# Refining a minibinder against the transporter PnuC

The starting design was a 64-residue minibinder, two helices joined by a short loop, modelled against the nicotinamide riboside transporter PnuC from Acetobacter. All structures and binding outcomes here were computed, and none came from an experiment.

Target sequence: MPSLEAAAVAINIAGVWLTARRNMMCWPVGMVGVILYLRQFYLWHLYGDMLLQAVYFIILGYGWYSWRTPKETQKTQGHFQSFIPSNLITQVALTACMSLPVGWVFSHFTDDPQPYIDSVLMCLSLLASLWTTQKYIENWYLWIFVDFIYAWLFLYRTDFLTASLYTIFTLLALFGAYTWKKEQI

Starting binder: DRELKRRLAALRRGQQRVRMMAIAFADDDDPSSPDRDLAIRILMRLNVIISRIILELQRELERQ

Modelled complex:
Amino acid sequence: MPSLEAAAVAINIAGVWLTARRNMMCWPVGMVGVILYLRQFYLWHLYGDMLLQAVYFIILGYGWYSWRTPKETQKTQGHFQSFIPSNLITQVALTACMSLPVGWVFSHFTDDPQPYIDSVLMCLSLLASLWTTQKYIENWYLWIFVDFIYAWLFLYRTDFLTASLYTIFTLLALFGAYTWKKEQI
Amino acid sequence: DRELKRRLAALRRGQQRVRMMAIAFADDDDPSSPDRDLAIRILMRLNVIISRIILELQRELERQ
């Protein structure tokens, strides 16, 4: 078993554990894990997933900066932000529209059996991840949609393990939205 | 071979989702919320399960 692949898994477990402990080191540990998977996907010619890891590296870096600046003056504003509805719809629509050219590239330069669906879900997942680092409650609503579609997609592909995983993610996202709304009041 | 790599990539996307959810549940000014602590414990267990599956897929890929 290659030690680098085992190290990537161990780093990911440590990163989530550090996140649970609210330790600032969860960000750089997560960024190292992303780099290791980026290299792995490059070697496997899975360039879509390689790009996904590269964008996650940037998102994690931004999250690290956001956590380093305590929001003591923001305590009076609550624990999260909300988009104006038109801004929310605009971002989702632009992301979905931008995913069409990405899907076209995937359909012609990769052997992805469903390149447009995968592209849309990947782009929306990245938007949701960005919203999570910025503390927008809409991150939960976008995750609910994305995870629900992923669950159906993997069920169709007869990948029942992954389908059940995303079903759990859908339920957790519903719970996440509930917990944030409860604390707003 | 190629299918195994895609399944591993899908599981890695799941790991990243676990991480983002854990961040969202942990990023709170109320550290005594039992609902968030439960969600974080569930996410930690899911992450371990996904990691075991990834290692099994990596071993299968090495045999090919």

The binder's first helix ran along the target, from Trp44 and Asp111 at one end to Trp140 and Trp180 at the other. Its Arg13 and Arg17 formed salt bridges with the target's Asp49 and Asp147, and its loop lay near the target's Glu183. The second helix doubled back over a largely nonpolar surface that included the target's Leu172, Leu165 and Val9.

A script chose the mutations, all in the binder. Each variant was built on the working design, the best so far, and replaced it only by outperforming it in silico.

## Variant 1

Arg6→Trp and Arg19→Pro, both in the first helix, were together predicted to be neutral. Arg6 had formed a salt bridge and a backbone hydrogen bond with the target's Asp111, whereas tryptophan rested against the target's Pro113. Proline gave up Arg19's hydrogen bonds to the target backbone at Gly15 and Cys26. New contacts elsewhere may have compensated.

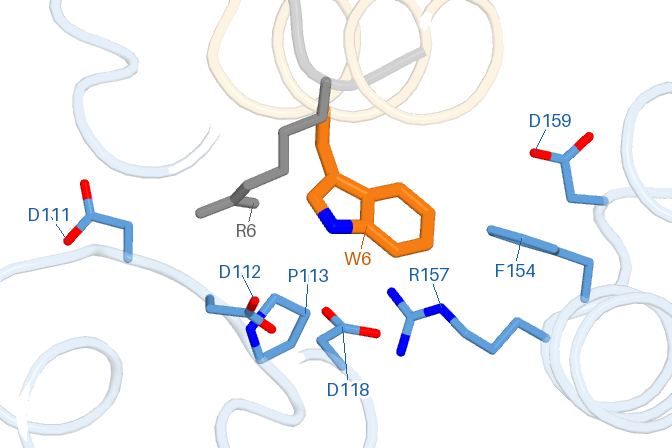
Arg6→Trp near the target's Asp111 and Pro113, with the old side chain gray, the new one orange and target residues blue. Throughout, dashed lines are the polar contacts of just the one model drawn; the text counts only contacts that most of the models share.

## Variant 2

Arg13→Gln with Met20→Phe left predicted binding about the same. Glutamine traded the salt bridge to the target's Asp49 for a hydrogen bond to Tyr150. Midway along the first helix, phenylalanine left the target's Trp143 but reached Tyr56, Ile59, Leu60 and Thr133. This wider contact brought the pair no net advantage.

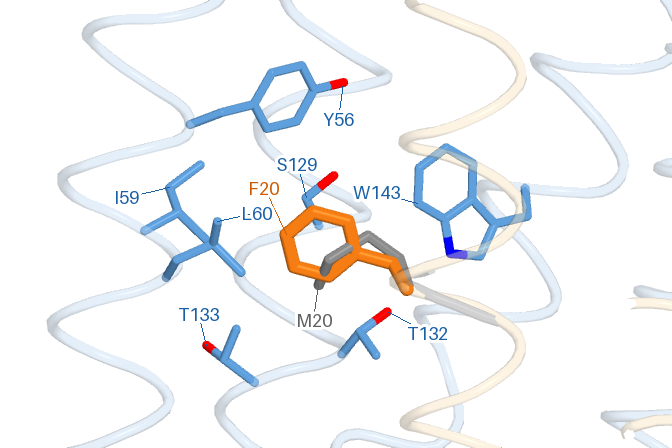
Met20→Phe among the target's Tyr56, Leu60, Thr132 and Trp143.

## Variant 3

Arg13→Met and Gln16→Leu made little difference in silico. Methionine lost the bridge to the target's Asp49 but lay against Leu52 and Tyr150, while leucine kept glutamine's contact with the target's Tyr56. A long side chain at position 13 appeared able to serve without a charge.

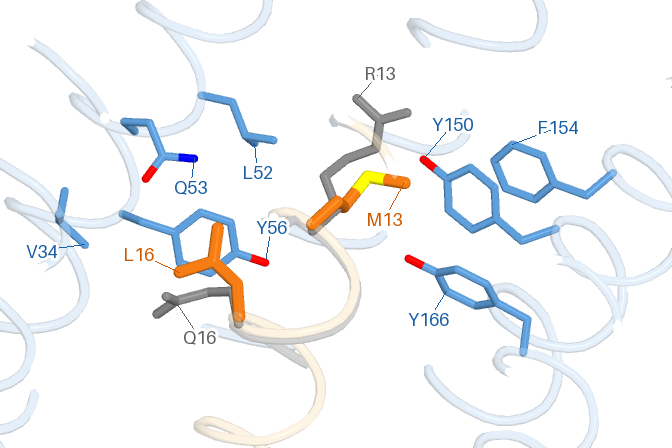
Arg13→Met and Gln16→Leu beside the target's Leu52, Tyr56 and Tyr150.

## Variant 4

Arg17→Asn with Val18→Pro gave a poorer predicted binder. Arg17 had stretched along the target's Trp143 and Phe169 and paired with Asp147. The shorter asparagine lost Phe169 and offered Asp147 only a neutral hydrogen bond. Proline still touched the target's Phe169, but it cannot donate a backbone hydrogen bond and may have strained the helix. Either change could explain the loss.

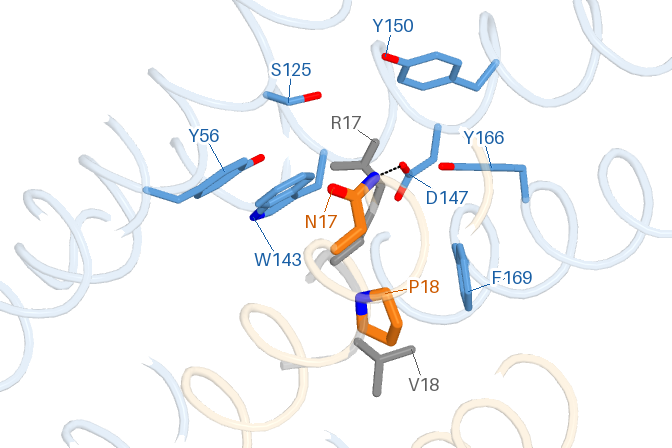
Arg17→Asn and Val18→Pro near the target's Trp143, Asp147 and Phe169.

## Variant 5

Arg12→Phe and Arg19→Leu performed on a par with the working design in silico. Phenylalanine kept contact with the target's Tyr37 and Phe41 and added Glu5 and Trp44, but lost the hydrogen bond to Gln53. Leucine replaced Arg19's hydrogen bonds with nonpolar contact at the target's Gly15 and Val16. These trades may have roughly cancelled.

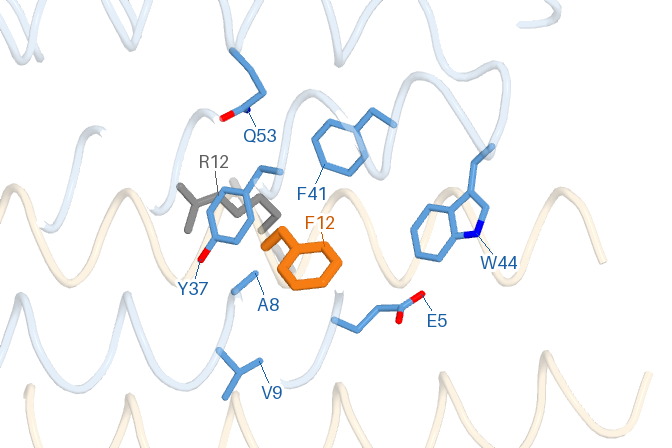
Arg12→Phe beside the target's Tyr37, Phe41, Trp44 and Gln53.

## Variant 6

Gly14→Ala with Asp28→Tyr produced a predicted gain and became the working design. Glycine had only grazed the target's Tyr166 and Phe169. Alanine, which also favors helices, settled against Phe169. In the loop, Asp28 had hydrogen-bonded to the target's His79 but sat near the like-charged Glu183. Tyrosine removed that repulsion, lay against the target's Thr179, Trp180 and Glu183, and hydrogen-bonded to Thr179. Both mutations plausibly helped, though neither was tested alone.

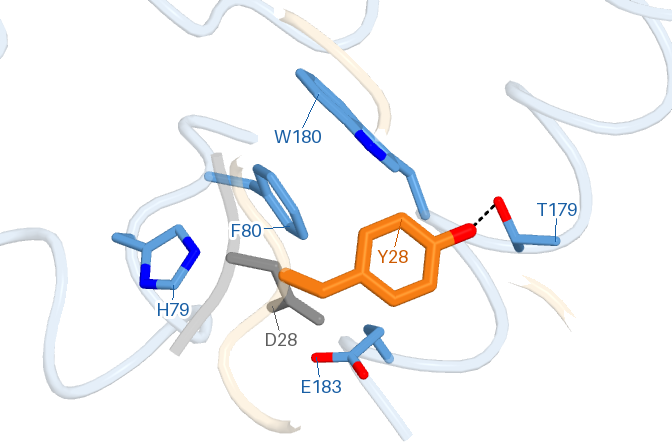
Asp28→Tyr near the target's His79, Thr179, Trp180 and Glu183.

## Variant 7

Ile23→Met and Ser33→Asp had no clear effect on predicted binding. Late in the first helix, methionine retained the target's Thr19 and Trp27 and added Cys26 and Leu60. In the loop, where serine had made no consistent contact, aspartate bridged to the target's Lys182 but also approached Glu183, so repulsion may have offset attraction.

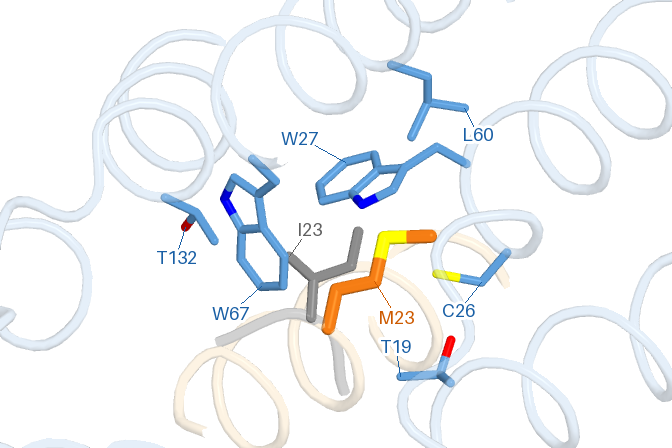
Ile23→Met among the target's Thr19, Cys26, Trp27 and Leu60.

## Variant 8

With Arg6→Tyr and Glu62→Pro, the modelled interface deteriorated. Tyrosine touched the target's Leu46 and Asp111 but could not form arginine's salt bridge. Near the end of the second helix, proline lost contact with the target's Pro2, although it also removed a negative charge near Glu5. Since variant 1 tolerated losing Arg6, the broken bridge may not be the whole explanation.

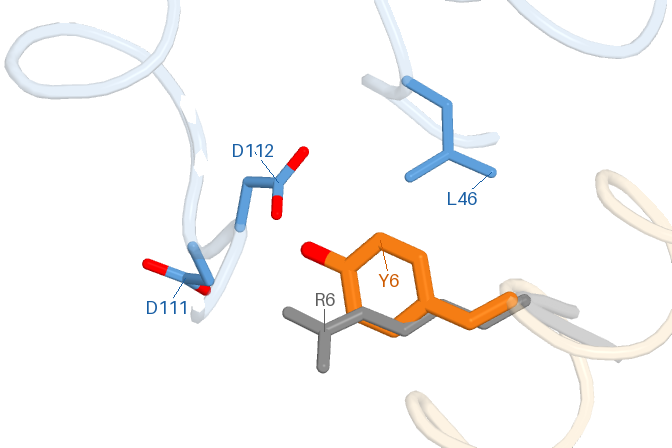
Arg6→Tyr beside the target's Leu46 and Asp111.

## Variant 9

Asp27→Asn and Asp29→Glu, where the first helix meets the loop, were neutral in silico. Asparagine lost the salt bridge to the target's Arg22, kept a hydrogen bond to Trp67 and added one to the backbone of Thr132. Glutamate lost Asp29's hydrogen bond to the target's His79. This region seemed to accept different polar arrangements.

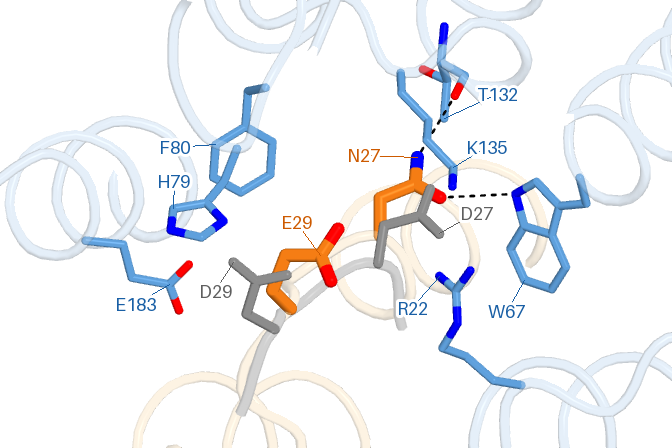
Asp27→Asn and Asp29→Glu near the target's Arg22, Trp67, His79 and Thr132.

## Variant 10

Ala14→Gly with Gln58→Glu underperformed in silico. Restoring glycine left only glancing contact with the target's Phe169. On the second helix, glutamate gained a hydrogen bond to the target's Gln40 but put a negative charge beside Glu5. The result was consistent with alanine being useful, although charge repulsion could also account for it.

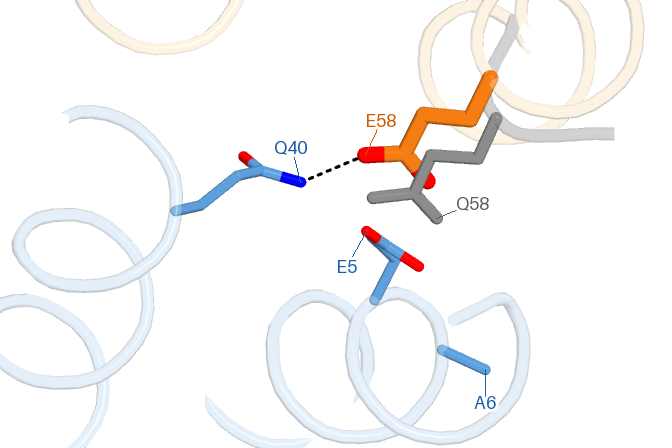
Gln58→Glu near the target's Glu5 and Gln40.

## Variant 11

Arg13→Ser and Ala14→Leu were predicted to be deleterious. Serine lost the bridge to the target's Asp49 and scarcely reached Leu52, which the tolerated glutamine and methionine had both held. Leucine contacted the target's Tyr166 as well as Phe169, while the binder's Arg17 lost some contact with the target's Asp147. Serine may have been too short, leucine too bulky, or both.

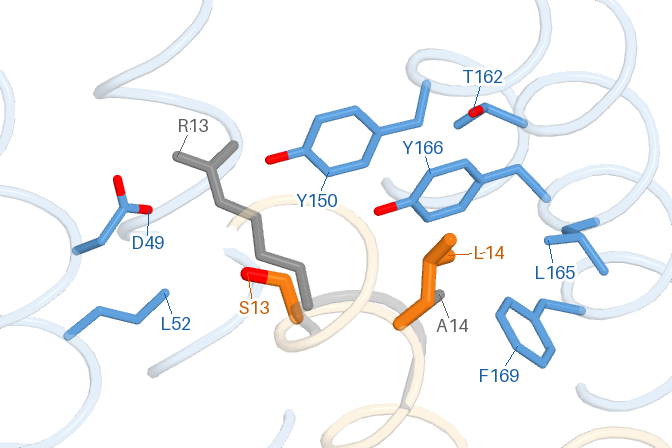
Arg13→Ser and Ala14→Leu near the target's Asp49, Leu52, Tyr166 and Phe169.

## Variant 12

Arg12→Asn with Asp35→Trp brought a predicted loss. Asparagine kept the target's Tyr37, Phe41 and Gln53 but dropped a hydrogen bond to the target's Asn12. Early in the second helix, tryptophan still touched the target's Phe175 but lost Thr179 and the salt bridge to Lys182. The binder's Arg6 and Arg7 also lost their bridges, so weaker charge pairing was a possible cause.

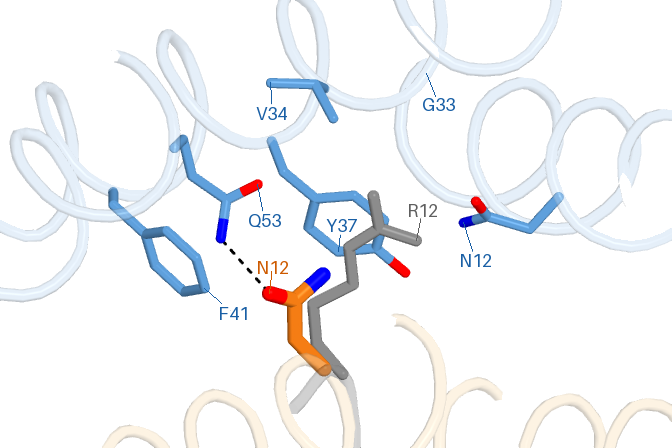
Arg12→Asn beside the target's Asn12, Tyr37, Phe41 and Gln53.

## Variant 13

Ala9→Phe and Ala22→Gly, both in the first helix, yielded a poorer predicted binder. Phenylalanine exchanged the target's Phe41 for Leu52, and the binder's Lys5, Arg6 and Arg7 lost contacts, suggesting that the ring shifted this end of the helix. Glycine all but lost alanine's contact with the target's Thr19 and may have loosened the helix too.

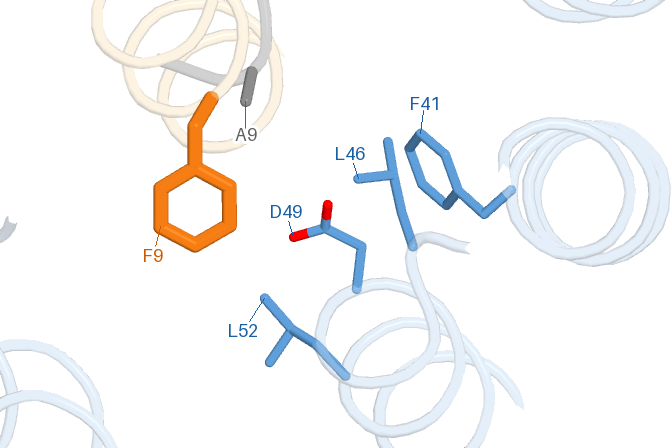
Ala9→Phe among the target's Phe41, Asp49 and Leu52.

## Variant 14

Leu43→Phe with Ile50→Val, both on the second helix, fared worse in silico. Position 43 still met the target's Leu172, and position 50 still met Leu165. The changes in size may have disturbed the fit, but the contacts offered no clear explanation.

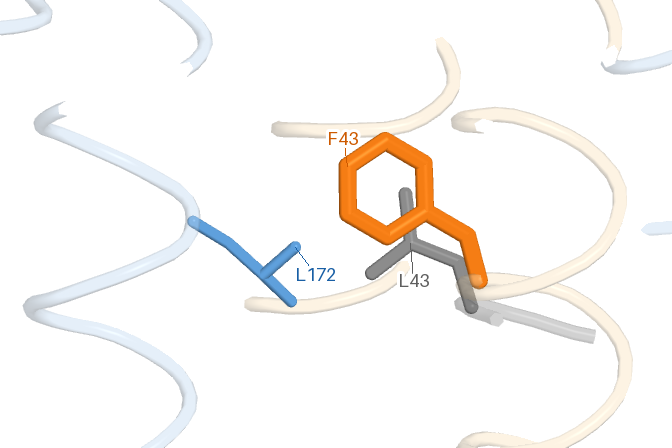
Leu43→Phe against the target's Leu172.

## Variant 15

After Arg17→Tyr and Leu55→Tyr, the modelled interface deteriorated. Tyr17 touched the target's Trp143, Asp147 and Phe169, as arginine had, but formed no salt bridge. On the second helix, Tyr55 kept leucine's partners, the target's Ala6 and Val9. Together with variant 4, this suggested a need for positive charge at position 17, though both variants carried a second mutation.

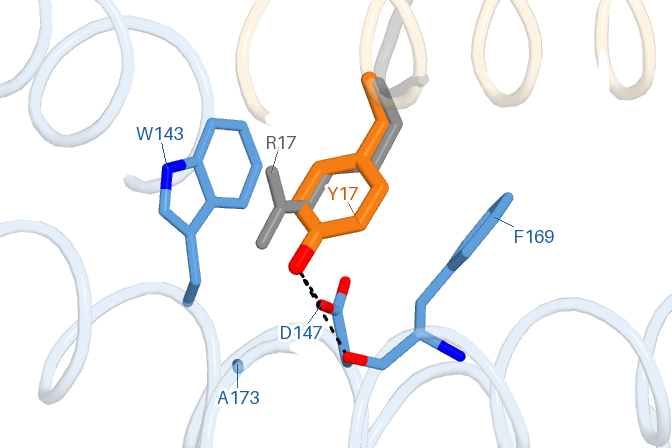
Arg17→Tyr beside the target's Trp143, Asp147 and Phe169.

## Variant 16

Arg19→Asn with Ile23→Pro was predicted to be neutral. Asparagine hydrogen-bonded to the target's Asn12 instead of the Cys26 backbone, and proline preserved contact with the target's Thr19 and Trp27. Proline often disrupts helices, and the contacts did not reveal why it was tolerated here.

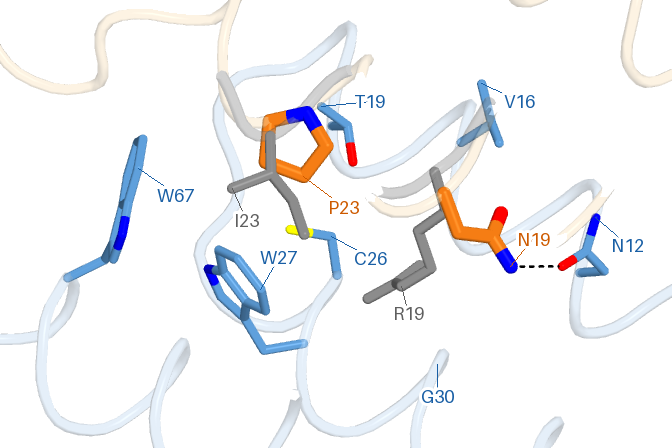
Arg19→Asn and Ile23→Pro near the target's Asn12, Thr19, Cys26 and Trp27.

## Variant 17

Leu8→Met and Asp27→Phe left predicted binding essentially unchanged. Early in the first helix, methionine kept the target's Trp44 and exchanged Phe41 for Glu5. Phenylalanine lay against the target's Trp67, giving up aspartate's hydrogen bond there and its contacts with Arg22 and Lys135. As in variant 9, the charge at position 27 appeared dispensable.

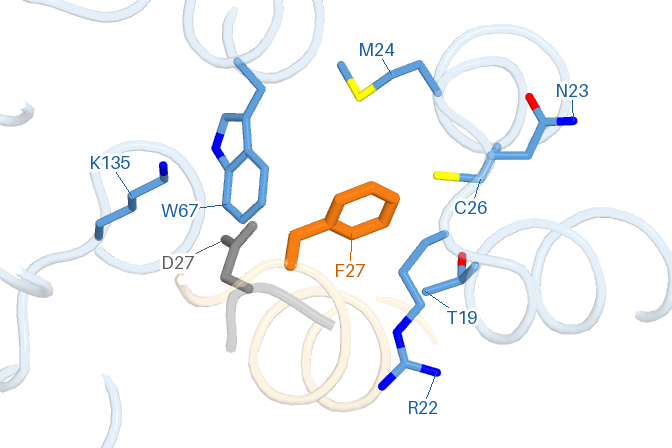
Asp27→Phe near the target's Arg22, Trp67 and Lys135.

## Variant 18

Lys5→Ile with Arg12→Tyr outperformed the working design in silico and replaced it. Isoleucine kept the target's Trp44 and added Leu46, a suitably nonpolar partner. Tyrosine gave up hydrogen bonds to the target's Asn12 and Gln53 but extended its contact from Tyr37 and Phe41 to Gln40 and Trp44. Better coverage of this aromatic patch may explain the gain. However, phenylalanine at position 12 had given no net gain alongside Arg19→Leu, so the ring alone cannot be credited.

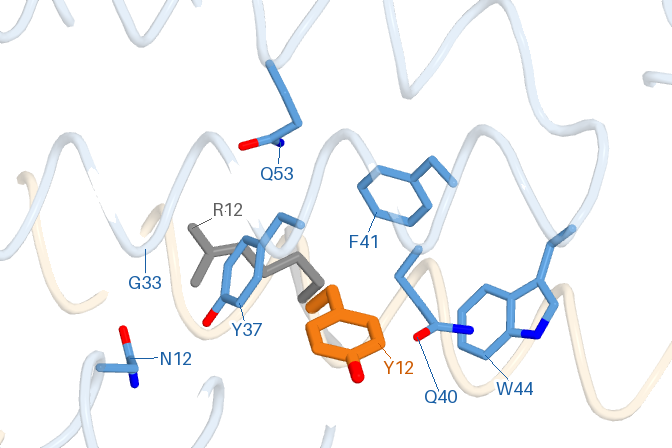
Arg12→Tyr among the target's Tyr37, Gln40, Phe41 and Trp44.

## The resulting design

Variant 18 was the best overall, carrying Lys5→Ile, Arg12→Tyr, Gly14→Ala and Asp28→Tyr. It was a far better predicted binder than the starting design, and its interface was modelled with confidence.

Final binder: DRELIRRLAALYRAQQRVRMMAIAFADYDDPSSPDRDLAIRILMRLNVIISRIILELQRELERQ

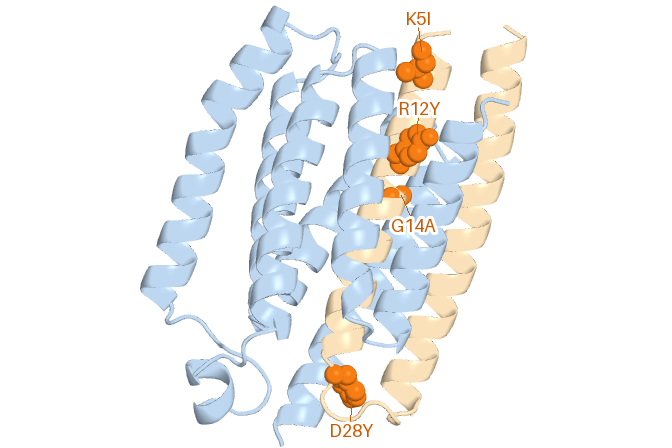
The final complex, with the target pale blue, the binder pale orange and side chains that differ from the start as orange spheres.

## What the predictions favor against PnuC

Because mutations came in pairs, preferences at single positions remain inferences. The predictions favor nonpolar and aromatic side chains on the target's aromatic patches: binder Ile5 and Tyr12 around the target's Tyr37, Phe41 and Trp44, a compact Ala14 against Phe169, and Tyr28 beside Trp180. Binder Met21, Phe25, Leu43 and Ile50 continue this nonpolar contact across the target's Trp140, Phe175, Leu172 and Leu165.

Among charged residues, the best case is for keeping binder Arg17 opposite the target's Asp147, with weaker support for binder Asp35 opposite Lys182. Position 13 appears to need enough length to reach the target's Leu52, with or without a charge. Positions 19, 23 and 27 each accepted varied chemistry.

The predictions argue against acidic side chains near the target's Glu5 or Glu183 that have no compensating salt bridge, bulky residues at binder positions 9 and 14, and glycine at 14 and 22. Proline was tolerated at 19 and 23 but accompanied predicted losses at 18 and 62.